# Side-chain substitutions in a nanobody against a UBA domain-containing protein

The starting design is a 120-residue nanobody (VHH) that rests its three CDRs and part of its framework against a mostly helical surface. Its target is a UBA domain-containing protein from Panicoideae, of which the sequence here may be a single domain.

Target: MVMYLRHPDAASKLLSSGFSLEDCTSRAQRLFKDDNHMLYSALTLLRQNIEIRQSFMTLEESYARGYIEYELKDSGML

Starting design: EVQLVESGGGLVQAGGSLRLSCAASGFTFDKYYAYWYRQAPGKEREWVAAITSGRTTYYADSVKGRFTISRDNSKNTVYLQMNSLKPEDTAVYYCNVLLLPGPDNISSYWGQGTQVTVSS

Predicted starting complex, target first:
Amino acid sequence: MVMYLRHPDAASKLLSSGFSLEDCTSRAQRLFKDDNHMLYSALTLLRQNIEIRQSFMTLEESYARGYIEYELKDSGML
Amino acid sequence: EVQLVESGGGLVQAGGSLRLSCAASGFTFDKYYAYWYRQAPGKEREWVAAITSGRTTYYADSVKGRFTISRDNSKNTVYLQMNSLKPEDTAVYYCNVLLLPGPDNISSYWGQGTQVTVSS
């Protein structure tokens, strides 16, 4: 079973918009570097929700961590 | 209480234009980010455009060059100017606003949507 899906249209769209799941992952890894539980939860939200990805990637870094914490709380994962 | 109301949707022929508005009420003027999304029947919701508090704009490839997002902070209103409309732009359009009074205080709000129908 493939652990992640490679969809040409989805990958193309993310690269064309300047936002890719890889970019989201890299930003999350940097922001939650010392908190593996938070990181796993953040990555789950980011993979599942395009709205969360777009918000997360457009926010200034000073707000991006707090935004993820807000969404985790709202979803009941905190 | 924060409320978002989208307006400006309707029926238009292909090649036409519409301007959507998202009027916010119930918050003091502060930093906010705004987003437009759309959802067609039987499809997943997709992102359309974004504008940051610093007025940097981002667009999905499918709308670049045709749509323009803008904001008027004095009216707490975000706009989506849609030109050269195509039948595939038919959808309910949703406004989403992130309020950012401080790094530890972020809130997300959604409007109820406005229907855009583009006939061929």

Nothing here is measured: the structures are predictions, and each outcome is computed from the modelled interface. Residues are numbered sequentially along each chain, without an antibody numbering scheme.

CDR3 lies over target Leu59, Tyr63, Gly66, Tyr67 and Tyr70. CDR1 meets the target between Ser55 and Tyr63, and CDR2 reaches target Phe19 and Thr58. The framework contacts target Ser16, Glu51 and Gln54. Each trial alters the parent, the best design so far, and is compared with it.

## 1. Asn96→Ser and Pro103→Asp

In CDR3, Asn96 grazes target Ser55 and Pro103 rests on target Tyr63. Predicted affinity is lower with the pair, and the parent stays. The variant has no reliable pose. A charge beside the aromatic ring may be unfavorable, but either substitution could be responsible.

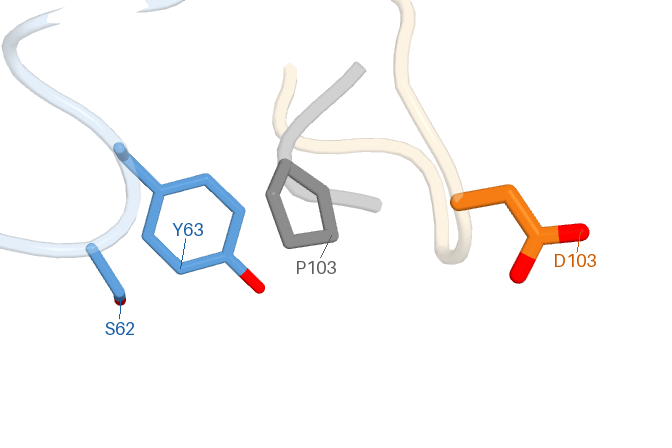
Pro103→Asp overlaid on the parent's pose near target Ser62 and Tyr63, with the old side chain gray, the new one orange and target residues blue. Throughout, dashed lines are the polar contacts of just the one model drawn; the text follows the consensus of the predictions, so the two can differ.

## 2. Tyr58→Asp

Tyr58 in CDR2 lies against target Phe19 and Thr58. Aspartate is predicted to destabilize the complex greatly, and no dependable pose emerges. A short, charged side chain probably covers this partly nonpolar patch poorly.

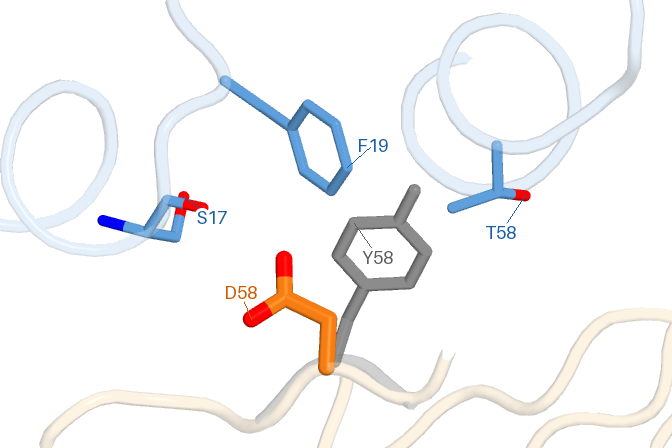
Tyr58→Asp overlaid on the parent's pose, with target Ser17, Phe19 and Thr58.

## 3. Lys31→Leu and Tyr58→His

Lys31 in CDR1 forms a salt bridge with target Glu60 and leans on target Tyr63, while Tyr58 covers target Phe19 and Thr58. Predicted affinity is about unchanged, so the parent is retained. Leu31 only brushes target Tyr63, His58 keeps target Thr58, and framework Trp47 gains contact with target Ser17. Histidine's ring may partly stand in for tyrosine's, though the two substitutions could also offset each other.

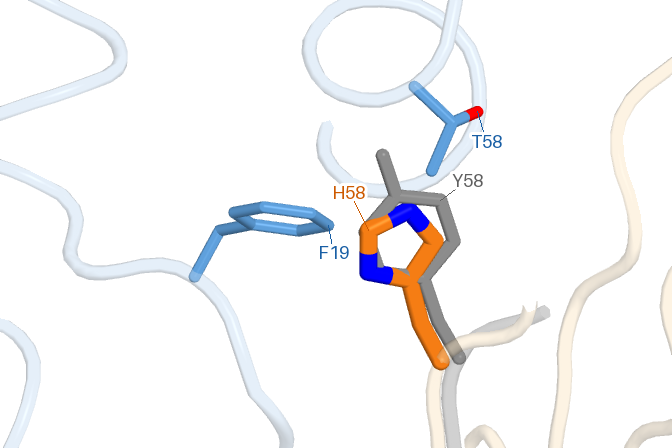
Tyr58→His beside target Phe19 and Thr58.

## 4. Leu98→Tyr

Leu98 in CDR3 nestles against target Leu59 and Tyr67. With tyrosine, predicted affinity is far lower. The variant cannot be placed with confidence, perhaps because the long, polar-tipped ring fits this hydrophobic site badly.

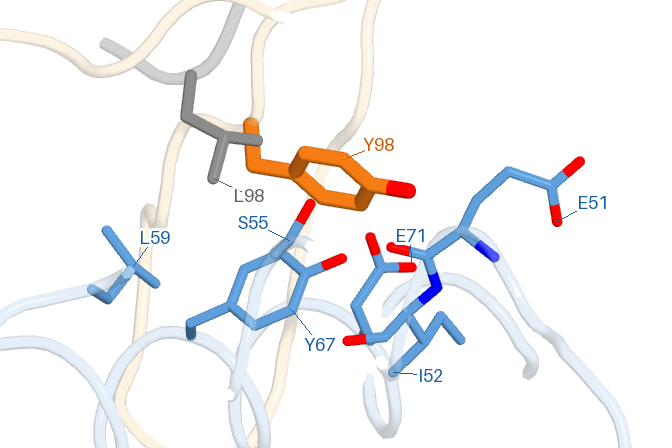
Leu98→Tyr overlaid on the parent's pose, among target residues including Ser55, Leu59 and Tyr67.

## 5. Ser108→Lys

Ser108 in CDR3 touches target Tyr70 and makes a backbone hydrogen bond to it. Lysine is predicted to stabilize the complex, and this variant becomes the parent. Lys108 still lies along target Tyr70 and adds a salt bridge to target Glu71, the likely source of the gain. Elsewhere, binder Trp47 picks up target Ser17, while binder Ile106 loses target Tyr63.

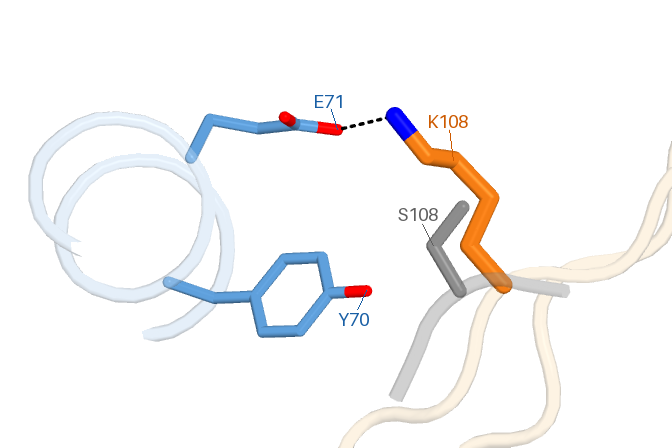
Ser108→Lys beside target Tyr70 and Glu71.

## 6. Lys31→Asn and Gly102→Ser

Lys31 pairs with target Glu60 and contacts target Tyr63, which Gly102 in CDR3 just skims. Predicted affinity is higher, and both substitutions are carried forward. Asn31 trades the salt bridge for a hydrogen bond to target Tyr63, while Ser102 remains peripheral. Binder Pro103 gains target Ser62, and binder Ile106 regains target Tyr63. The loops may sit better around that tyrosine, but neither substitution can be credited alone.

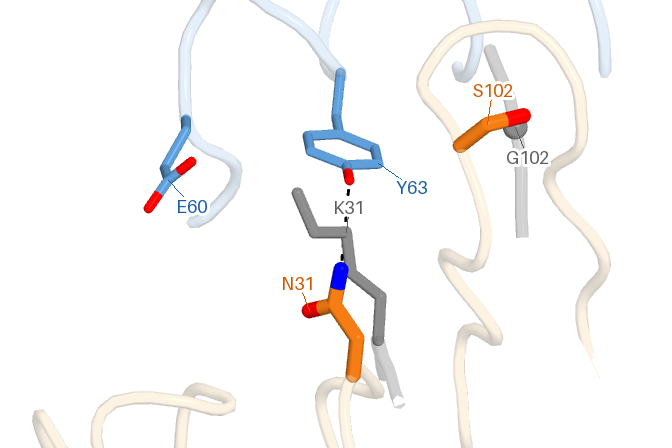
Lys31→Asn and Gly102→Ser with target Glu60 and Tyr63.

## 7. Leu98→Tyr

In the current parent, Leu98 contacts target Ser55, Leu59 and Tyr67. Tyrosine is again predicted to destabilize the complex severely. Tyr98 forms hydrogen bonds to target Tyr67 and Glu71 but leaves target Leu59. Binder Ile106 also loses target Tyr63, and Lys108 loses its backbone hydrogen bond to target Tyr70. The new polar contacts apparently cannot repay the disturbed fit of CDR3.

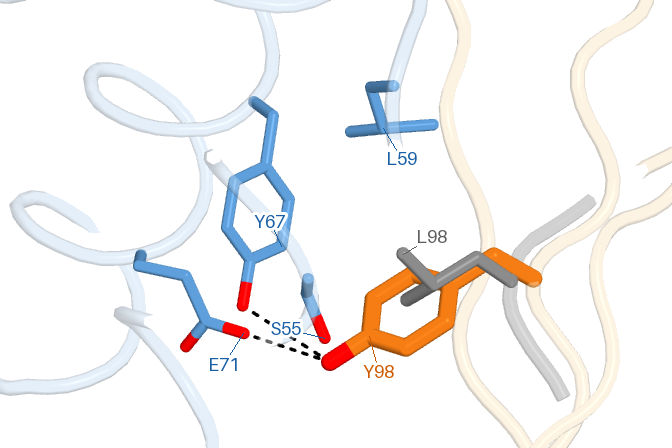
Leu98→Tyr with target Ser55, Leu59, Tyr67 and Glu71.

## 8. Lys108→Tyr

Lys108 holds target Tyr70 through packing and a backbone hydrogen bond, and pairs with target Glu71. Predicted affinity is much lower with tyrosine, and the pose is uncertain. A neutral ring cannot form the salt bridge, and its bulk may add to the cost.

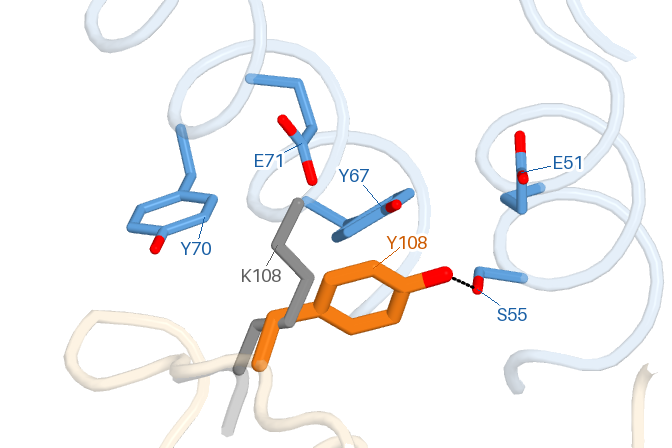
Lys108→Tyr among target residues including Tyr67, Tyr70 and Glu71.

## 9. Ser102→Gly and Ile106→Gly

Ser102 lightly touches target Tyr63, while Ile106, also in CDR3, spans target Tyr63, Gly66 and Tyr67. Together the glycines are predicted to destabilize the complex sharply, leaving no trustworthy pose. Lost hydrophobic contact and a floppier loop are plausible causes, though the two substitutions cannot be separated.

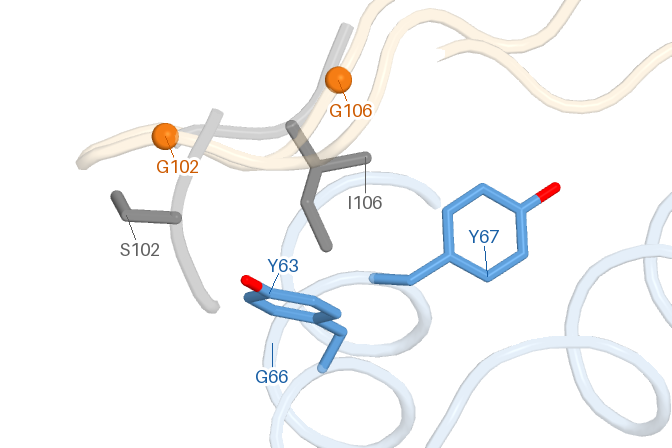
Ile106→Gly and Ser102→Gly near target Tyr63, Gly66 and Tyr67.

## 10. Tyr35→Ile

Tyr35 in CDR1 presses against target Ser55 and Thr58 and hydrogen-bonds to the latter. The isoleucine variant has far lower predicted affinity and no settled placement. Its shorter, branched side chain lacks a hydroxyl and probably cannot match tyrosine's reach.

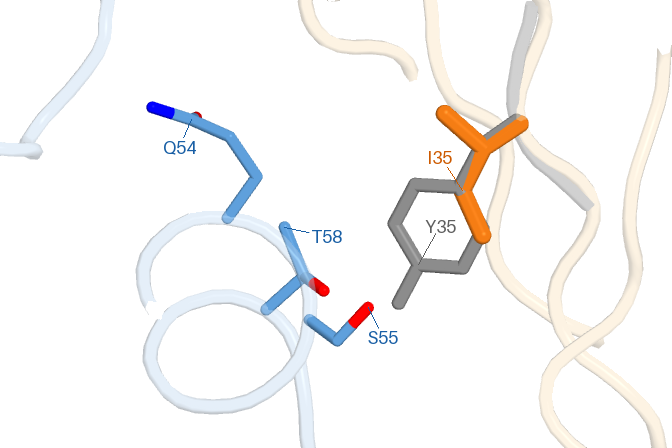
Tyr35→Ile overlaid on the parent's pose, with target Gln54, Ser55 and Thr58.

## 11. Leu99→Pro

Leu99 in CDR3 makes no consistent contact with the target. Proline here is predicted to destabilize the complex greatly, and the pose is unresolved. Proline restricts the backbone and removes an amide hydrogen, so it may displace the binder's neighboring contact residues, Leu98 and Leu100.

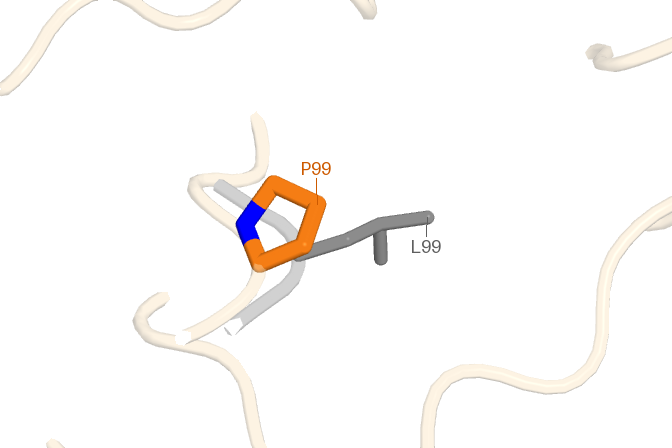
Leu99→Pro overlaid on the parent's pose, with no target residue near enough to draw.

## 12. Pro103→Trp and Ser107→Asn

Within CDR3, Pro103 sits against target Ser62 and Tyr63, and Ser107 grazes target Tyr70. Predicted affinity is much lower for the pair. There is no reliable pose to explain this. Swapping a compact, rigid proline for bulky tryptophan may reshape the loop, but Asn107 could contribute too.

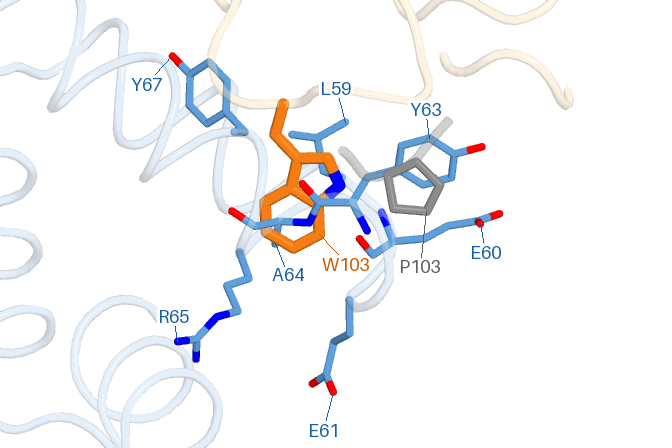
Pro103→Trp overlaid on the parent's pose, among target residues including Leu59, Glu60, Tyr63 and Tyr67.

## 13. Leu98→Gly

Leu98 occupies the space between target Ser55, Leu59 and Tyr67. Removing its side chain is predicted to destabilize the complex strongly. The variant finds no convincing pose, and glycine probably leaves a gap where leucine buries nonpolar surface.

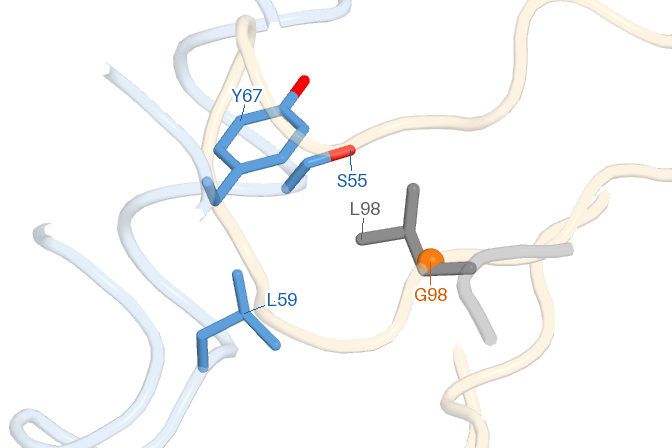
Leu98→Gly overlaid on the parent's pose, with target Ser55, Leu59 and Tyr67.

## 14. Leu98→Phe

A nonpolar ring replaces the leucine that meets target Ser55, Leu59 and Tyr67. Predicted affinity is far lower. Phe98 keeps target Ser55 and Tyr67 but, like tyrosine, loses target Leu59. The site therefore seems to need leucine's shape as well as its hydrophobicity.

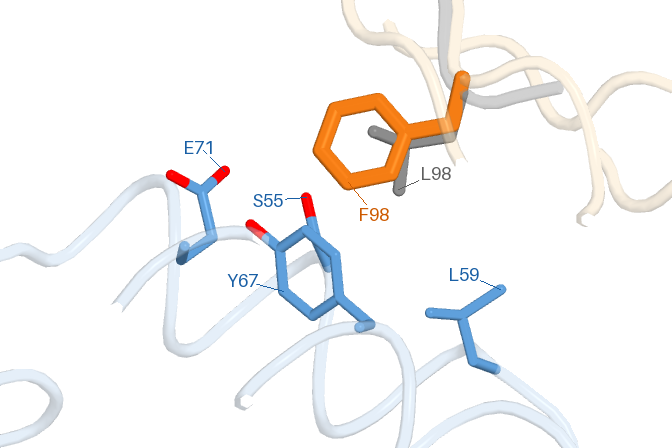
Leu98→Phe with target Ser55, Leu59, Tyr67 and Glu71.

## 15. Tyr58→Leu

The parent's Tyr58 rests on target Phe19 and Thr58. Leucine is predicted to destabilize the complex greatly and yields no dependable pose. Since nonpolar leucine and charged aspartate both fare poorly, a broad, flat side chain may be what matters here.

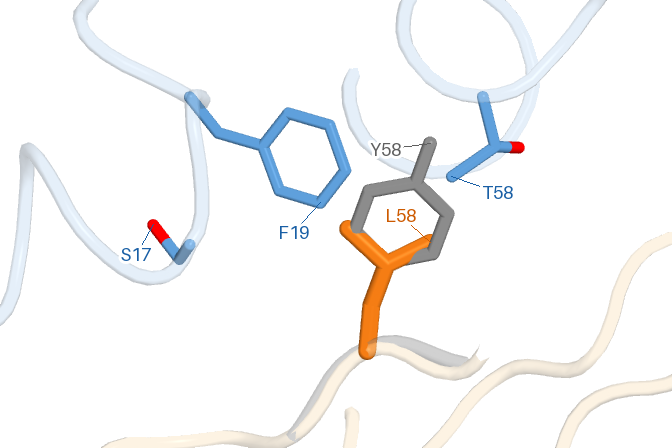
Tyr58→Leu overlaid on the parent's pose, with target Ser17, Phe19 and Thr58.

## 16. Tyr58→Arg

Arginine takes the place of the ring covering target Phe19 and Thr58. Predicted affinity stays roughly level, and the parent is kept. Arg58 lies against target Phe19 but gives up target Thr58. Its flat guanidinium group may mimic a ring, which would fit the apparent tolerance of histidine.

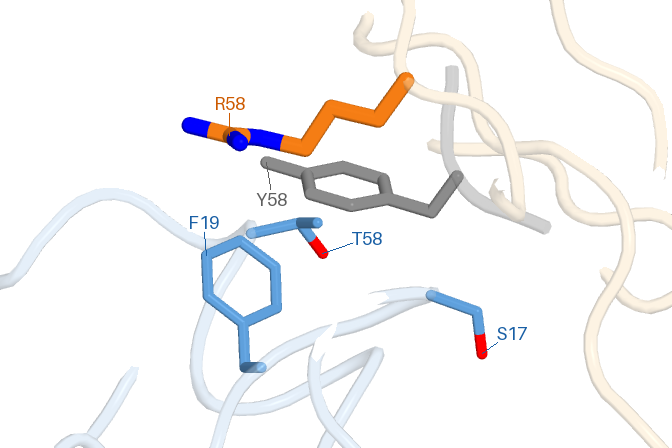
Tyr58→Arg with target Ser17, Phe19 and Thr58.

## 17. Tyr32→Trp

Tyr32 in CDR1 has no persistent contact with the target. Tryptophan is predicted to stabilize the complex and joins the parent. Trp32 makes no steady contact either, and binder Leu100 loses a backbone hydrogen bond to target Tyr63. The contacts do not explain the gain, although better internal support for the loops is possible.

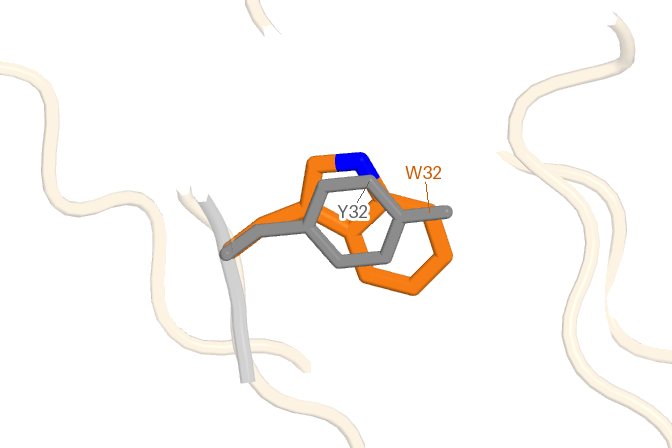
Tyr32→Trp, with no target residue near enough to draw.

## 18. Tyr35→His

Tyr35 contacts target Ser55 and Thr58, with a hydrogen bond to the threonine. With histidine, predicted affinity is lower. His35 only brushes target Ser55 and loses target Thr58. As with isoleucine, the side chain appears too short for this position.

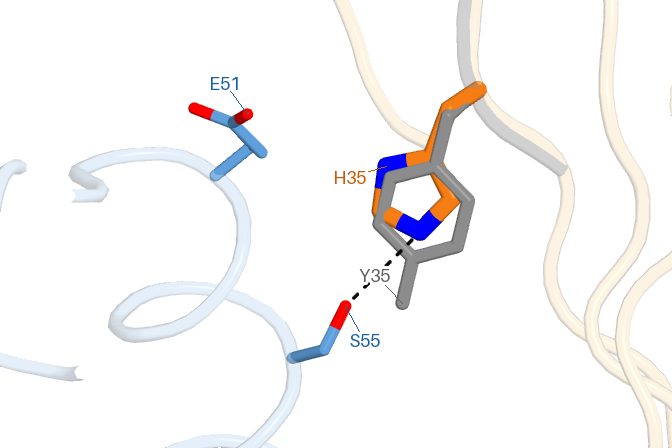
Tyr35→His with the parent overlaid on the new pose, near target Glu51 and Ser55.

## 19. Asn31→Leu

Asn31 hydrogen-bonds to target Tyr63. Leucine is predicted to destabilize the complex considerably, so the parent stands. Leu31 touches target Tyr63 without the hydrogen bond, and framework Trp47 loses target Gly18. Asparagine and leucine are similar in size, which suggests that the polar amide is what counts.

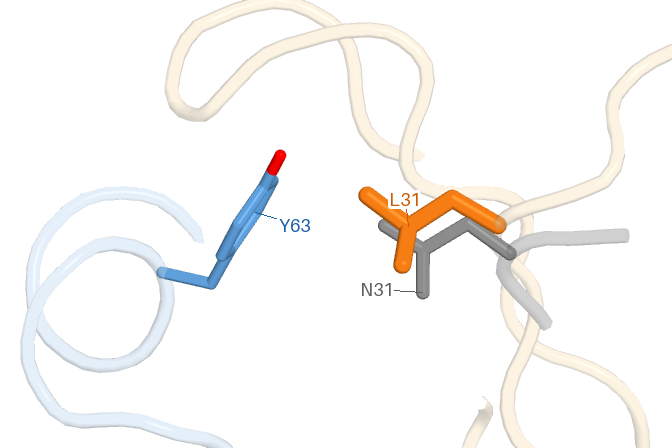
Asn31→Leu beside target Tyr63.

## The final design

The best design overall comes from trial 17 and carries Lys31→Asn, Tyr32→Trp, Gly102→Ser and Ser108→Lys. Its predicted affinity is far higher than the starting design's, and its interface is modelled with moderate confidence.

Final design: EVQLVESGGGLVQAGGSLRLSCAASGFTFDNWYAYWYRQAPGKEREWVAAITSGRTTYYADSVKGRFTISRDNSKNTVYLQMNSLKPEDTAVYYCNVLLLPSPDNISKYWGQGTQVTVSS

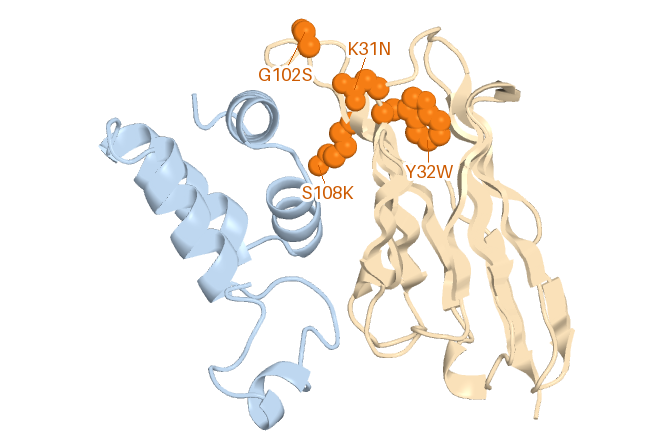
The whole final complex, with the target pale blue, the binder pale orange and side chains that differ from the start as orange spheres.

## What this target wants from a binder

The predictions favor a CDR3 that fits nonaromatic, hydrophobic side chains around target Leu59, Tyr63 and Tyr67, as binder Leu98, Leu100, Pro103 and Ile106 do. The evidence is clearest for leucine at 98. Pro103 and Ile106 change only in paired trials, and Leu100 is untested.

Around this core, the predictions favor lysine at binder position 108 to pair with target Glu71, asparagine at 31 to hydrogen-bond with target Tyr63, and tyrosine at 35 to reach target Thr58. Binder position 58 seems to suit a broad, flat group beside target Phe19. Tryptophan at 32 is favored without any steady contact. Binder Tyr33 and framework Tyr37, Trp47, Asp61 and Trp110 complete the modelled interface, but their preferences are unexplored.

On the binder, the predictions argue against aromatic rings or glycine at 98, proline at 99, aspartate or leucine at 58, shorter side chains at 35, tyrosine at 108, and leucine in place of Asn31. Extra hydrogen bonds appear to be a poor trade when they cost CDR3 its close fit.